# Antibody substitutions against a DUF4242 protein

The target is a DUF4242 domain-containing protein from Actinomycetes. The site combines a helical face with neighboring strands and loops.

Target sequence: MPRMVITHDVVEIERWLKGKDERAAALGAVGSDVTDFVAADGSTRIAVSATIHDRAALQALIDAPPPEVLAQMESHGVVPPLTVYVEQ

Starting antibody Fv: VH: EVQLVQSGAEVKKPGASVKVSCKASGYTRTIGLITWVRQAPGQGLEWIGGISAGWGMGFYRRKFQGRVTMTADTSTSTVYMELSSLRSEDTAVYYCARFNYPPEYPDDYWGQGTLVTVSS VL: DVQVTQSPSSLSASVGDRVTITCRSSQSVEDSKGNHDLSWYLHKPGKAPQLLIYEADNLFSGVPDRFSGSGSGTDFTLTISSLQPEDFATYYCQQYDLLLFTFGQGTKVEIK

Residues are numbered sequentially along each chain. All structures and binding outcomes here are computed rather than measured. Each design alters the parent, meaning the best design so far.

## 1. Heavy-chain Gly54 to Thr

Gly54, in CDR-H2, has no steady contact with the target. Is the Thr design predicted to bind at least as well as the parent?

No, it falls short. No reliable pose emerges, so contacts cannot explain the loss. This parent may need glycine's flexibility or small size.

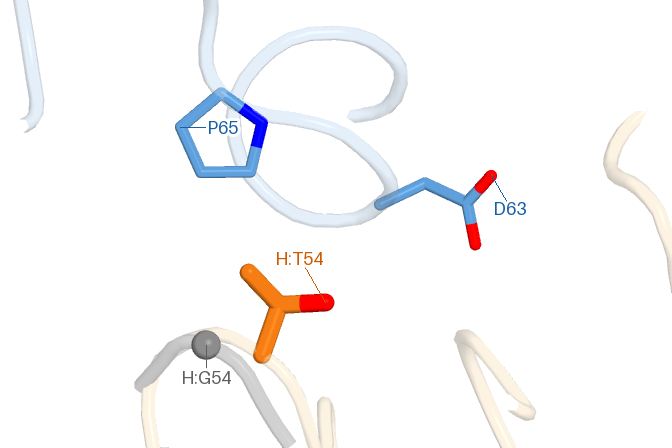
Heavy-chain Gly54 (gray) to Thr (orange), with target Asp63 and Pro65 (blue). In every panel, a dashed line is a polar contact in that particular model; the text goes by what most predictions agree on, which may be fewer bonds.

## 2. Heavy-chain Trp55 to Gln

Trp55, in CDR-H2, lies against target Ile6, Leu61, Ile62, Pro65 and Leu82, and hydrogen-bonds to the backbones of Leu61 and Leu82. Does Gln make a tighter or a looser binder?

Far looser, by prediction, with no dependable pose. Glutamine probably cannot replace the broad indole ring on this hydrophobic surface.

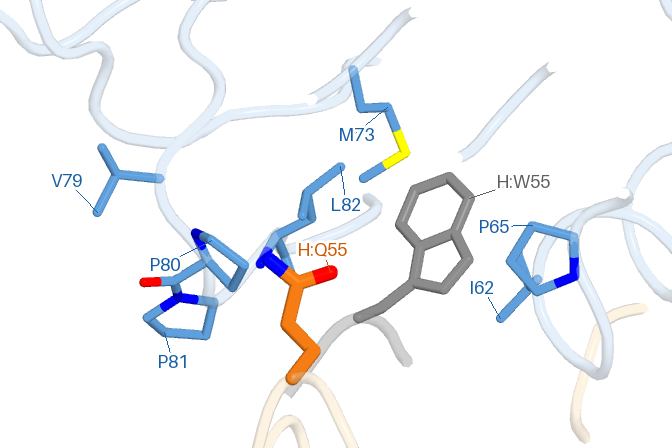
Heavy-chain Trp55 to Gln, laid onto the parent's pose, with target Ile62, Pro65 and Leu82.

## 3. Heavy-chain Ser52 to Asn

Ser52, in CDR-H2, hydrogen-bonds to the backbone of target Ile62. Does Asn strengthen, weaken or preserve binding?

It weakens it, by the computed estimate. The pose is uncertain, but the amide may be too bulky to sit so near the target's backbone.

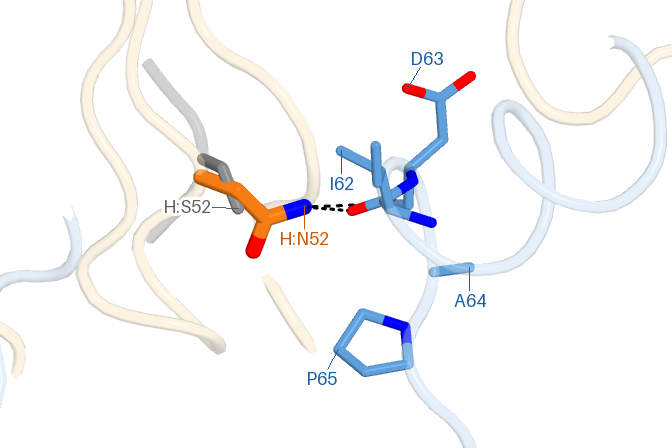
Heavy-chain Ser52 to Asn, with target Ile62, Asp63 and Pro65.

## 4. Light-chain Asp37 to Tyr

Asp37, in CDR-L1, makes no consistent target contact. In which direction does Tyr push predicted binding?

Upward, and this design becomes the parent. Tyr37 rests against target Arg55, and the pose shifts. Heavy-chain Leu33 gains a backbone hydrogen bond to target Asp63, while heavy-chain Trp55 reaches target Val69 but loses Ile6 and its bond to Leu82. The gain may reflect both the ring's packing and the resettled interface.

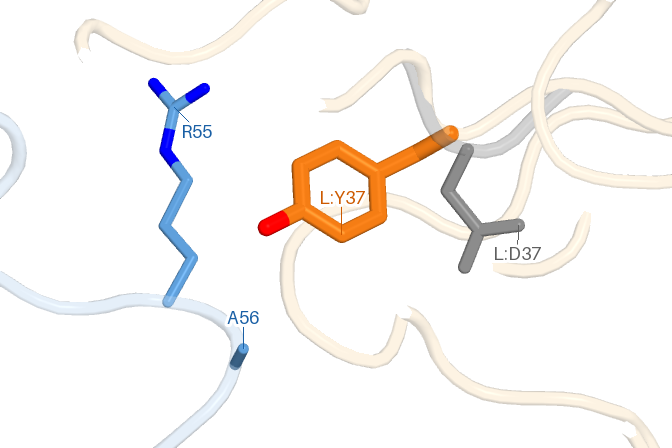
Light-chain Asp37 to Tyr, with the earlier binder laid onto the new pose beside target Arg55 and Ala56.

## 5. Light-chain Lys33 to Leu

Lys33, in CDR-L1, forms a salt bridge with target Asp54. With Leu, is predicted binding up, down or flat?

About flat, so Lys stays. Leucine still touches Asp54, and light-chain Tyr37 picks up target Ala56. The salt bridge may be worth little, or the new packing may offset its loss.

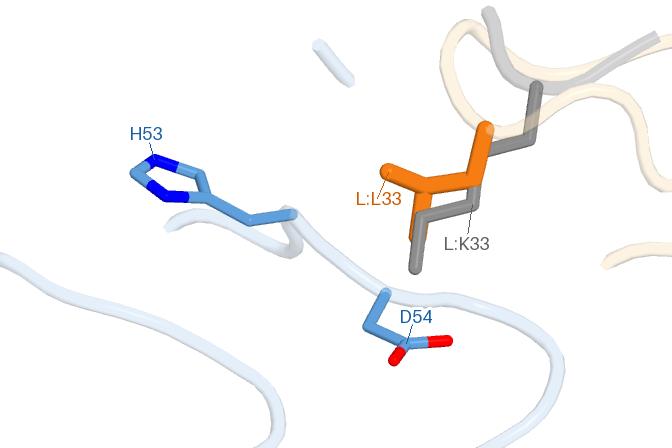
Light-chain Lys33 to Leu, with target His53 and Asp54.

## 6. Heavy-chain Ser52 to Glu

Ser52 now touches target Ile62 as well as bonding to its backbone. Is the Glu design expected to at least equal the parent?

No, it does worse. Glutamate contacts target Pro65 instead, and the backbone bond from heavy-chain Leu33 to target Asp63 disappears. As with Asn, a larger polar group seems a poor replacement for the short hydroxyl.

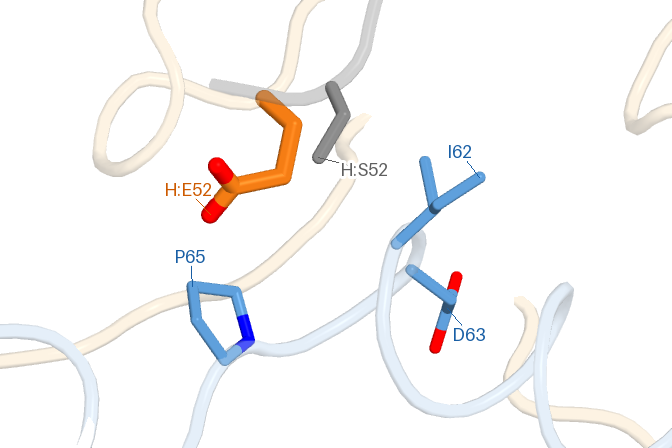
Heavy-chain Ser52 to Glu, with target Ile62, Asp63 and Pro65.

## 7. Heavy-chain Leu33 to Ile

Leu33, in CDR-H1, meets target Asp63 through packing and a backbone hydrogen bond. Is the Ile design tighter or looser than the parent?

Tighter, as modelled, and it is carried forward. Isoleucine keeps both contacts and adds target Ile62, while heavy-chain Gly58 gains a backbone-to-backbone bond with target Val84. Branching nearer the backbone probably fills the space beside Ile62 better.

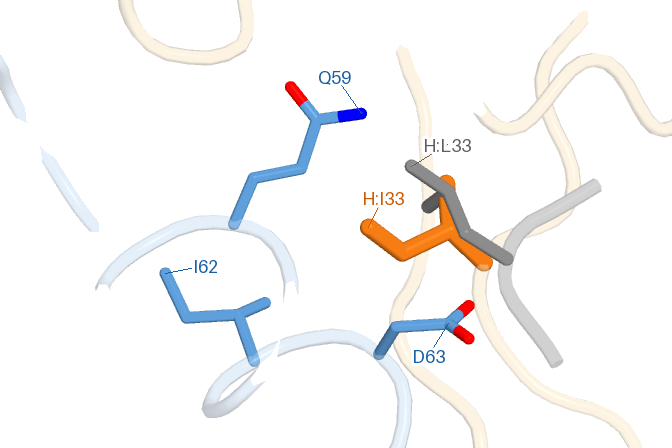
Heavy-chain Leu33 to Ile, with target Gln59, Ile62 and Asp63.

## 8. Heavy-chain Phe59 to Val

Phe59, in CDR-H2, leans on target Val84. Is Val likely to strengthen, weaken or preserve binding?

It is predicted to weaken it. Valine only grazes Val84, heavy-chain Met57 loses target Ile6 and Ile62, and heavy-chain Gly58 loses a backbone bond to target Leu82. The ring may brace this loop against the target's strand.

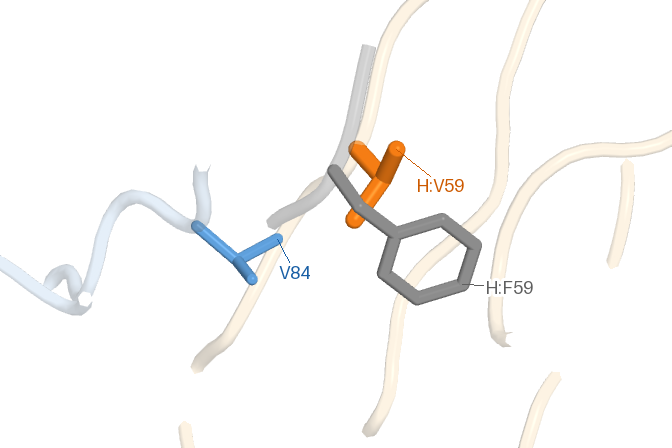
Heavy-chain Phe59 to Val, with target Val84.

## 9. Light-chain Leu98 to Asp

Leu98, in CDR-L3, nestles among target Pro2, Arg55 and Val86. Which way does Asp move predicted binding?

Sharply downward, leaving no trustworthy pose. Despite the nearby arginine, this spot probably calls for nonpolar packing and makes burying a carboxylate costly.

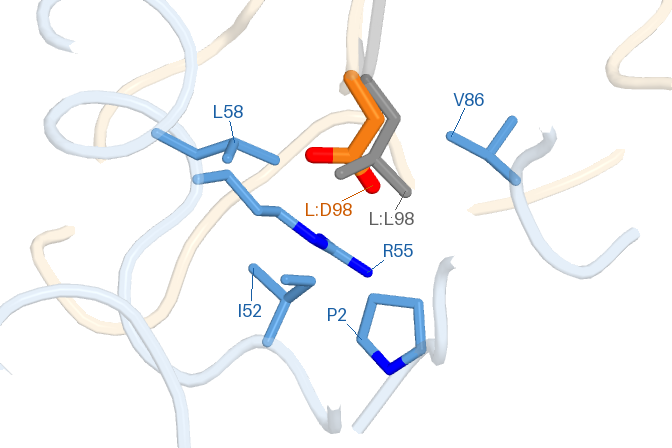
Light-chain Leu98 to Asp, laid onto the parent's pose, with target Pro2, Arg55 and Val86.

## 10. Light-chain Tyr96 to His

Tyr96, in CDR-L3, just brushes target Gln59. Does His send binding up or down, or leave it flat?

Predicted binding is about flat, and Tyr is retained. Histidine makes the same faint contact, suggesting that neither ring contributes much directly.

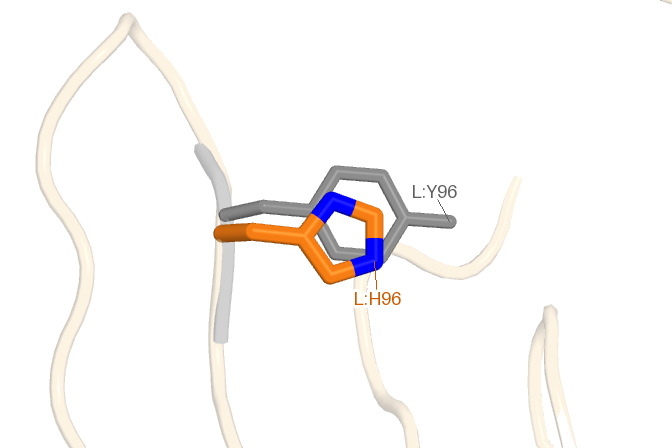
Light-chain Tyr96 to His, with no target residue close enough to draw.

## 11. Light-chain Leu98 to Ala

Leu98 contacts target Pro2, Arg55 and Val86. Does the Ala design clear the bar set by the parent?

No, its predicted binding falls far short, and its pose is unresolved. Since alanine adds no charge, the loss of hydrophobic bulk is the likely problem it shares with Asp.

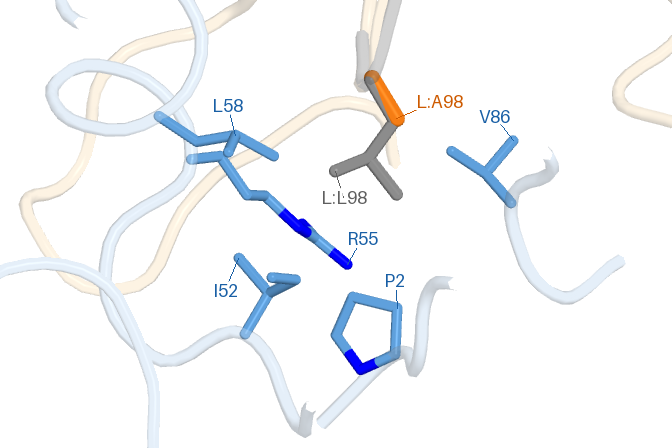
Light-chain Leu98 to Ala, laid onto the parent's pose, with target Pro2, Arg55 and Val86.

## 12. Heavy-chain Met57 to Ile

Met57, in CDR-H2, spans target Ile6, Ile62, Leu82 and Val84. Does Ile tighten or loosen binding?

It loosens it, by prediction. Isoleucine keeps only Leu82 and Val84, and heavy-chain Gly58 and Phe59 lose their hold on Val84. Methionine's long, flexible chain apparently reaches where a branched one cannot.

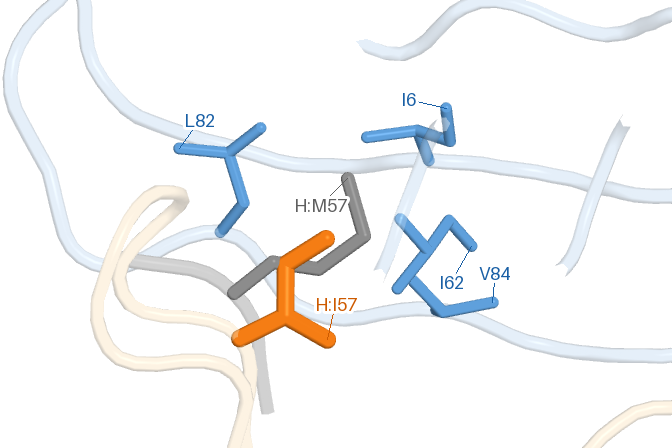
Heavy-chain Met57 to Ile, with target Ile6, Ile62, Leu82 and Val84.

## 13. Heavy-chain Tyr101 to Asn

Tyr101, in CDR-H3, makes a glancing contact with target Gln59. Would Asn strengthen, weaken or preserve binding?

It roughly preserves it, by the computed estimate, and the parent stands. Asparagine sits against Gln59 and hydrogen-bonds to it, but light-chain Tyr37 loses target Arg55. The two changes may cancel.

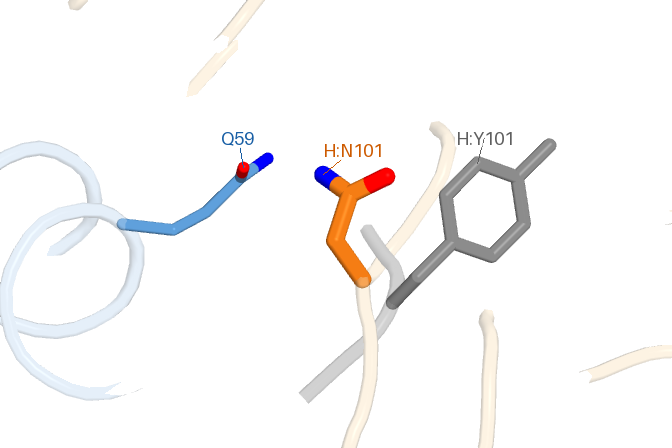
Heavy-chain Tyr101 to Asn, with target Gln59.

## 14. Light-chain Asp97 to Ser

Asp97, in CDR-L3, lies against target Arg55 in a salt bridge. In which direction does Ser push modelled binding?

Downward. Serine scarcely reaches Arg55, and heavy-chain Gly58 loses its backbone bonds to target Leu82 and Val84. The charge pair probably helps position the wider interface.

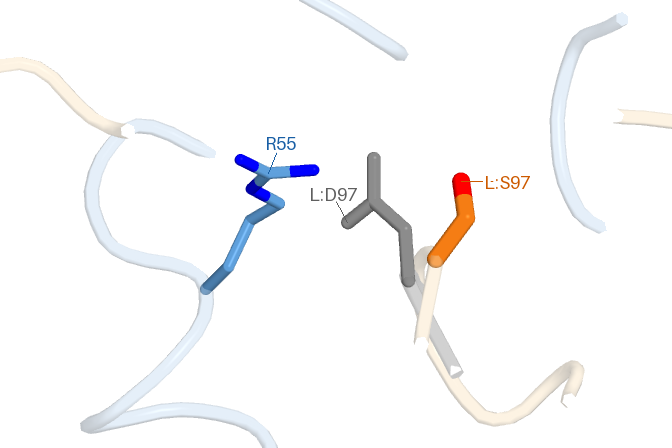
Light-chain Asp97 to Ser, with target Arg55.

## 15. Heavy-chain Met57 to Arg

Met57 touches target Ile6, Ile62, Leu82 and Val84. Up, down or flat: what does Arg do to predicted binding?

Down, by a wide margin, with no credible pose. Arginine has length, but its charge is presumably unwelcome among these nonpolar side chains.

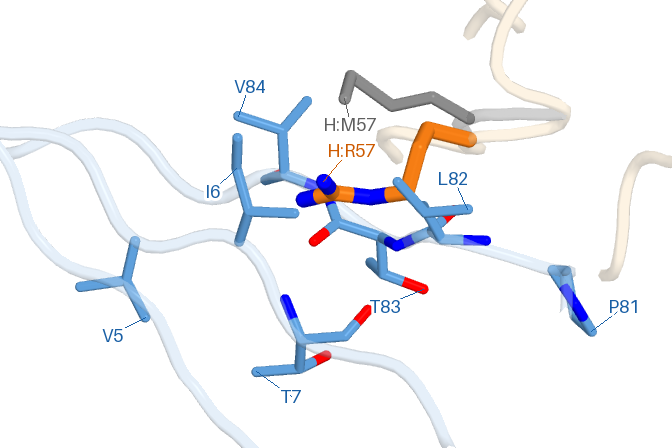
Heavy-chain Met57 to Arg, laid onto the parent's pose, with target Ile6, Leu82 and Val84.

## 16. Heavy-chain Gly54 to Thr

In the current parent, Gly54 skims target Pro65 and Leu70. Is the Thr design predicted to be at least as good?

Yes, it surpasses the parent and replaces it. Threonine settles against Pro65 and the pose shifts. Heavy-chain Trp55 gives up target Pro65, Val69 and a bond to Ile62, but regains Ile6 and Leu82, including the backbone bond to Leu82.

The same substitution does worse in design 1. Light-chain Tyr37 and heavy-chain Ile33, added since, may seat the loop so that threonine fits, though their roles in this are not separated.

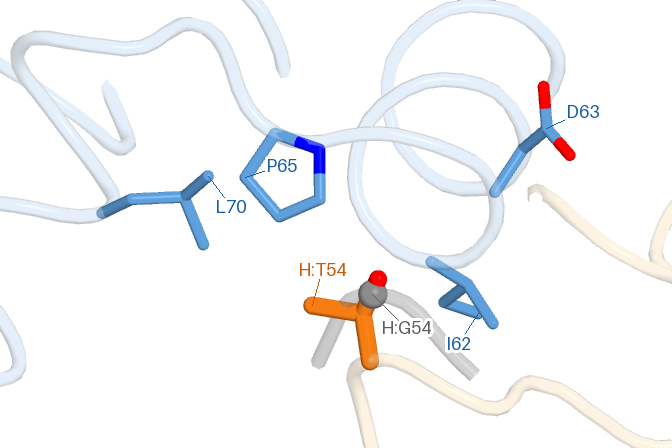
Heavy-chain Gly54 to Thr, with target Ile62, Asp63, Pro65 and Leu70.

## 17. Light-chain Tyr37 to Asp

Tyr37 now has only a light contact with target Ala56. Does returning to Asp give a tighter or a looser binder?

Much looser, as predicted, and without a reliable pose. So faint a contact does not explain so large a loss. Tyrosine may support the neighboring loops, or aspartate's charge may be unfavorable here.

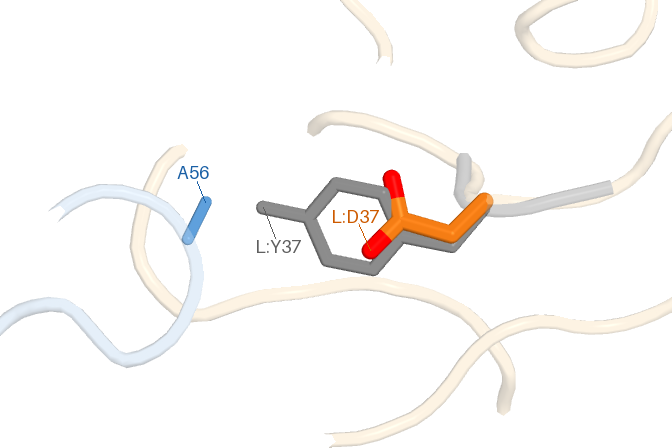
Light-chain Tyr37 to Asp, laid onto the parent's pose, with target Ala56.

## 18. Heavy-chain Ile33 to Val

Ile33 touches target Ile62 and Asp63, with a backbone hydrogen bond to the latter. Does Val strengthen, weaken or preserve binding?

It is expected to weaken it. Valine keeps the Asp63 contacts but misses Ile62, and light-chain Leu98 loses target Arg55. Leucine also misses Ile62, so both isoleucine's branching and its length seem to matter.

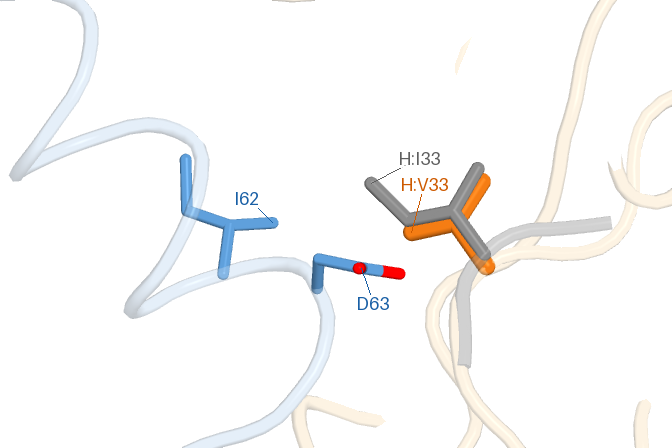
Heavy-chain Ile33 to Val, with target Ile62 and Asp63.

## What this target wants from a binder

Design 16 is the best overall, with a confidently modelled interface and far better predicted binding than the start. It carries light-chain Asp37 to Tyr, heavy-chain Leu33 to Ile and heavy-chain Gly54 to Thr.

Final sequence: VH: EVQLVQSGAEVKKPGASVKVSCKASGYTRTIGIITWVRQAPGQGLEWIGGISATWGMGFYRRKFQGRVTMTADTSTSTVYMELSSLRSEDTAVYYCARFNYPPEYPDDYWGQGTLVTVSS VL: DVQVTQSPSSLSASVGDRVTITCRSSQSVEDSKGNHYLSWYLHKPGKAPQLLIYEADNLFSGVPDRFSGSGSGTDFTLTISSLQPEDFATYYCQQYDLLLFTFGQGTKVEIK

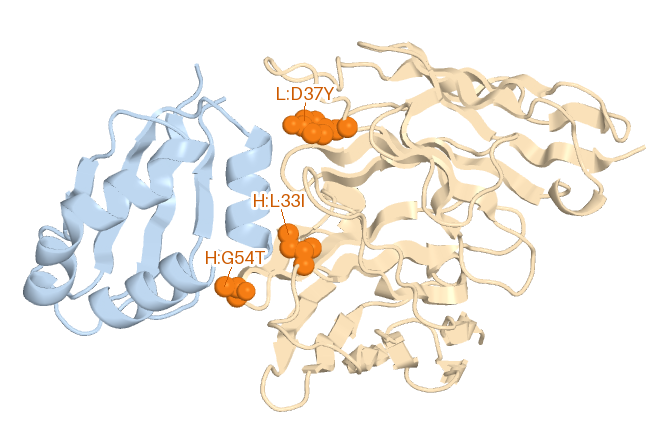
The final complex, with the target pale blue, the binder pale orange and side chains that differ from the start as orange spheres.

On the heavy chain, the predictions favor hydrophobic cover for target Ile6, Ile62, Leu82 and Val84, supplied by large Trp55 and flexible Met57, with aromatic Phe59 alongside. They also favor small Ser52 at the backbone of target Ile62, and Ile33 against target Ile62 and Asp63. Thr54, beside target Pro65, helps in the parent that already has the other two substitutions.

On the light chain, they favor bulky, nonpolar Leu98, acidic Asp97 paired with target Arg55, and Tyr over Asp at position 37. Light-chain positions 33 and 96 and heavy-chain position 101 each tolerate the one alternative tried.

The predictions argue against shrinking the hydrophobic anchors, making them polar or charged, enlarging heavy-chain Ser52, or removing the charge that meets target Arg55.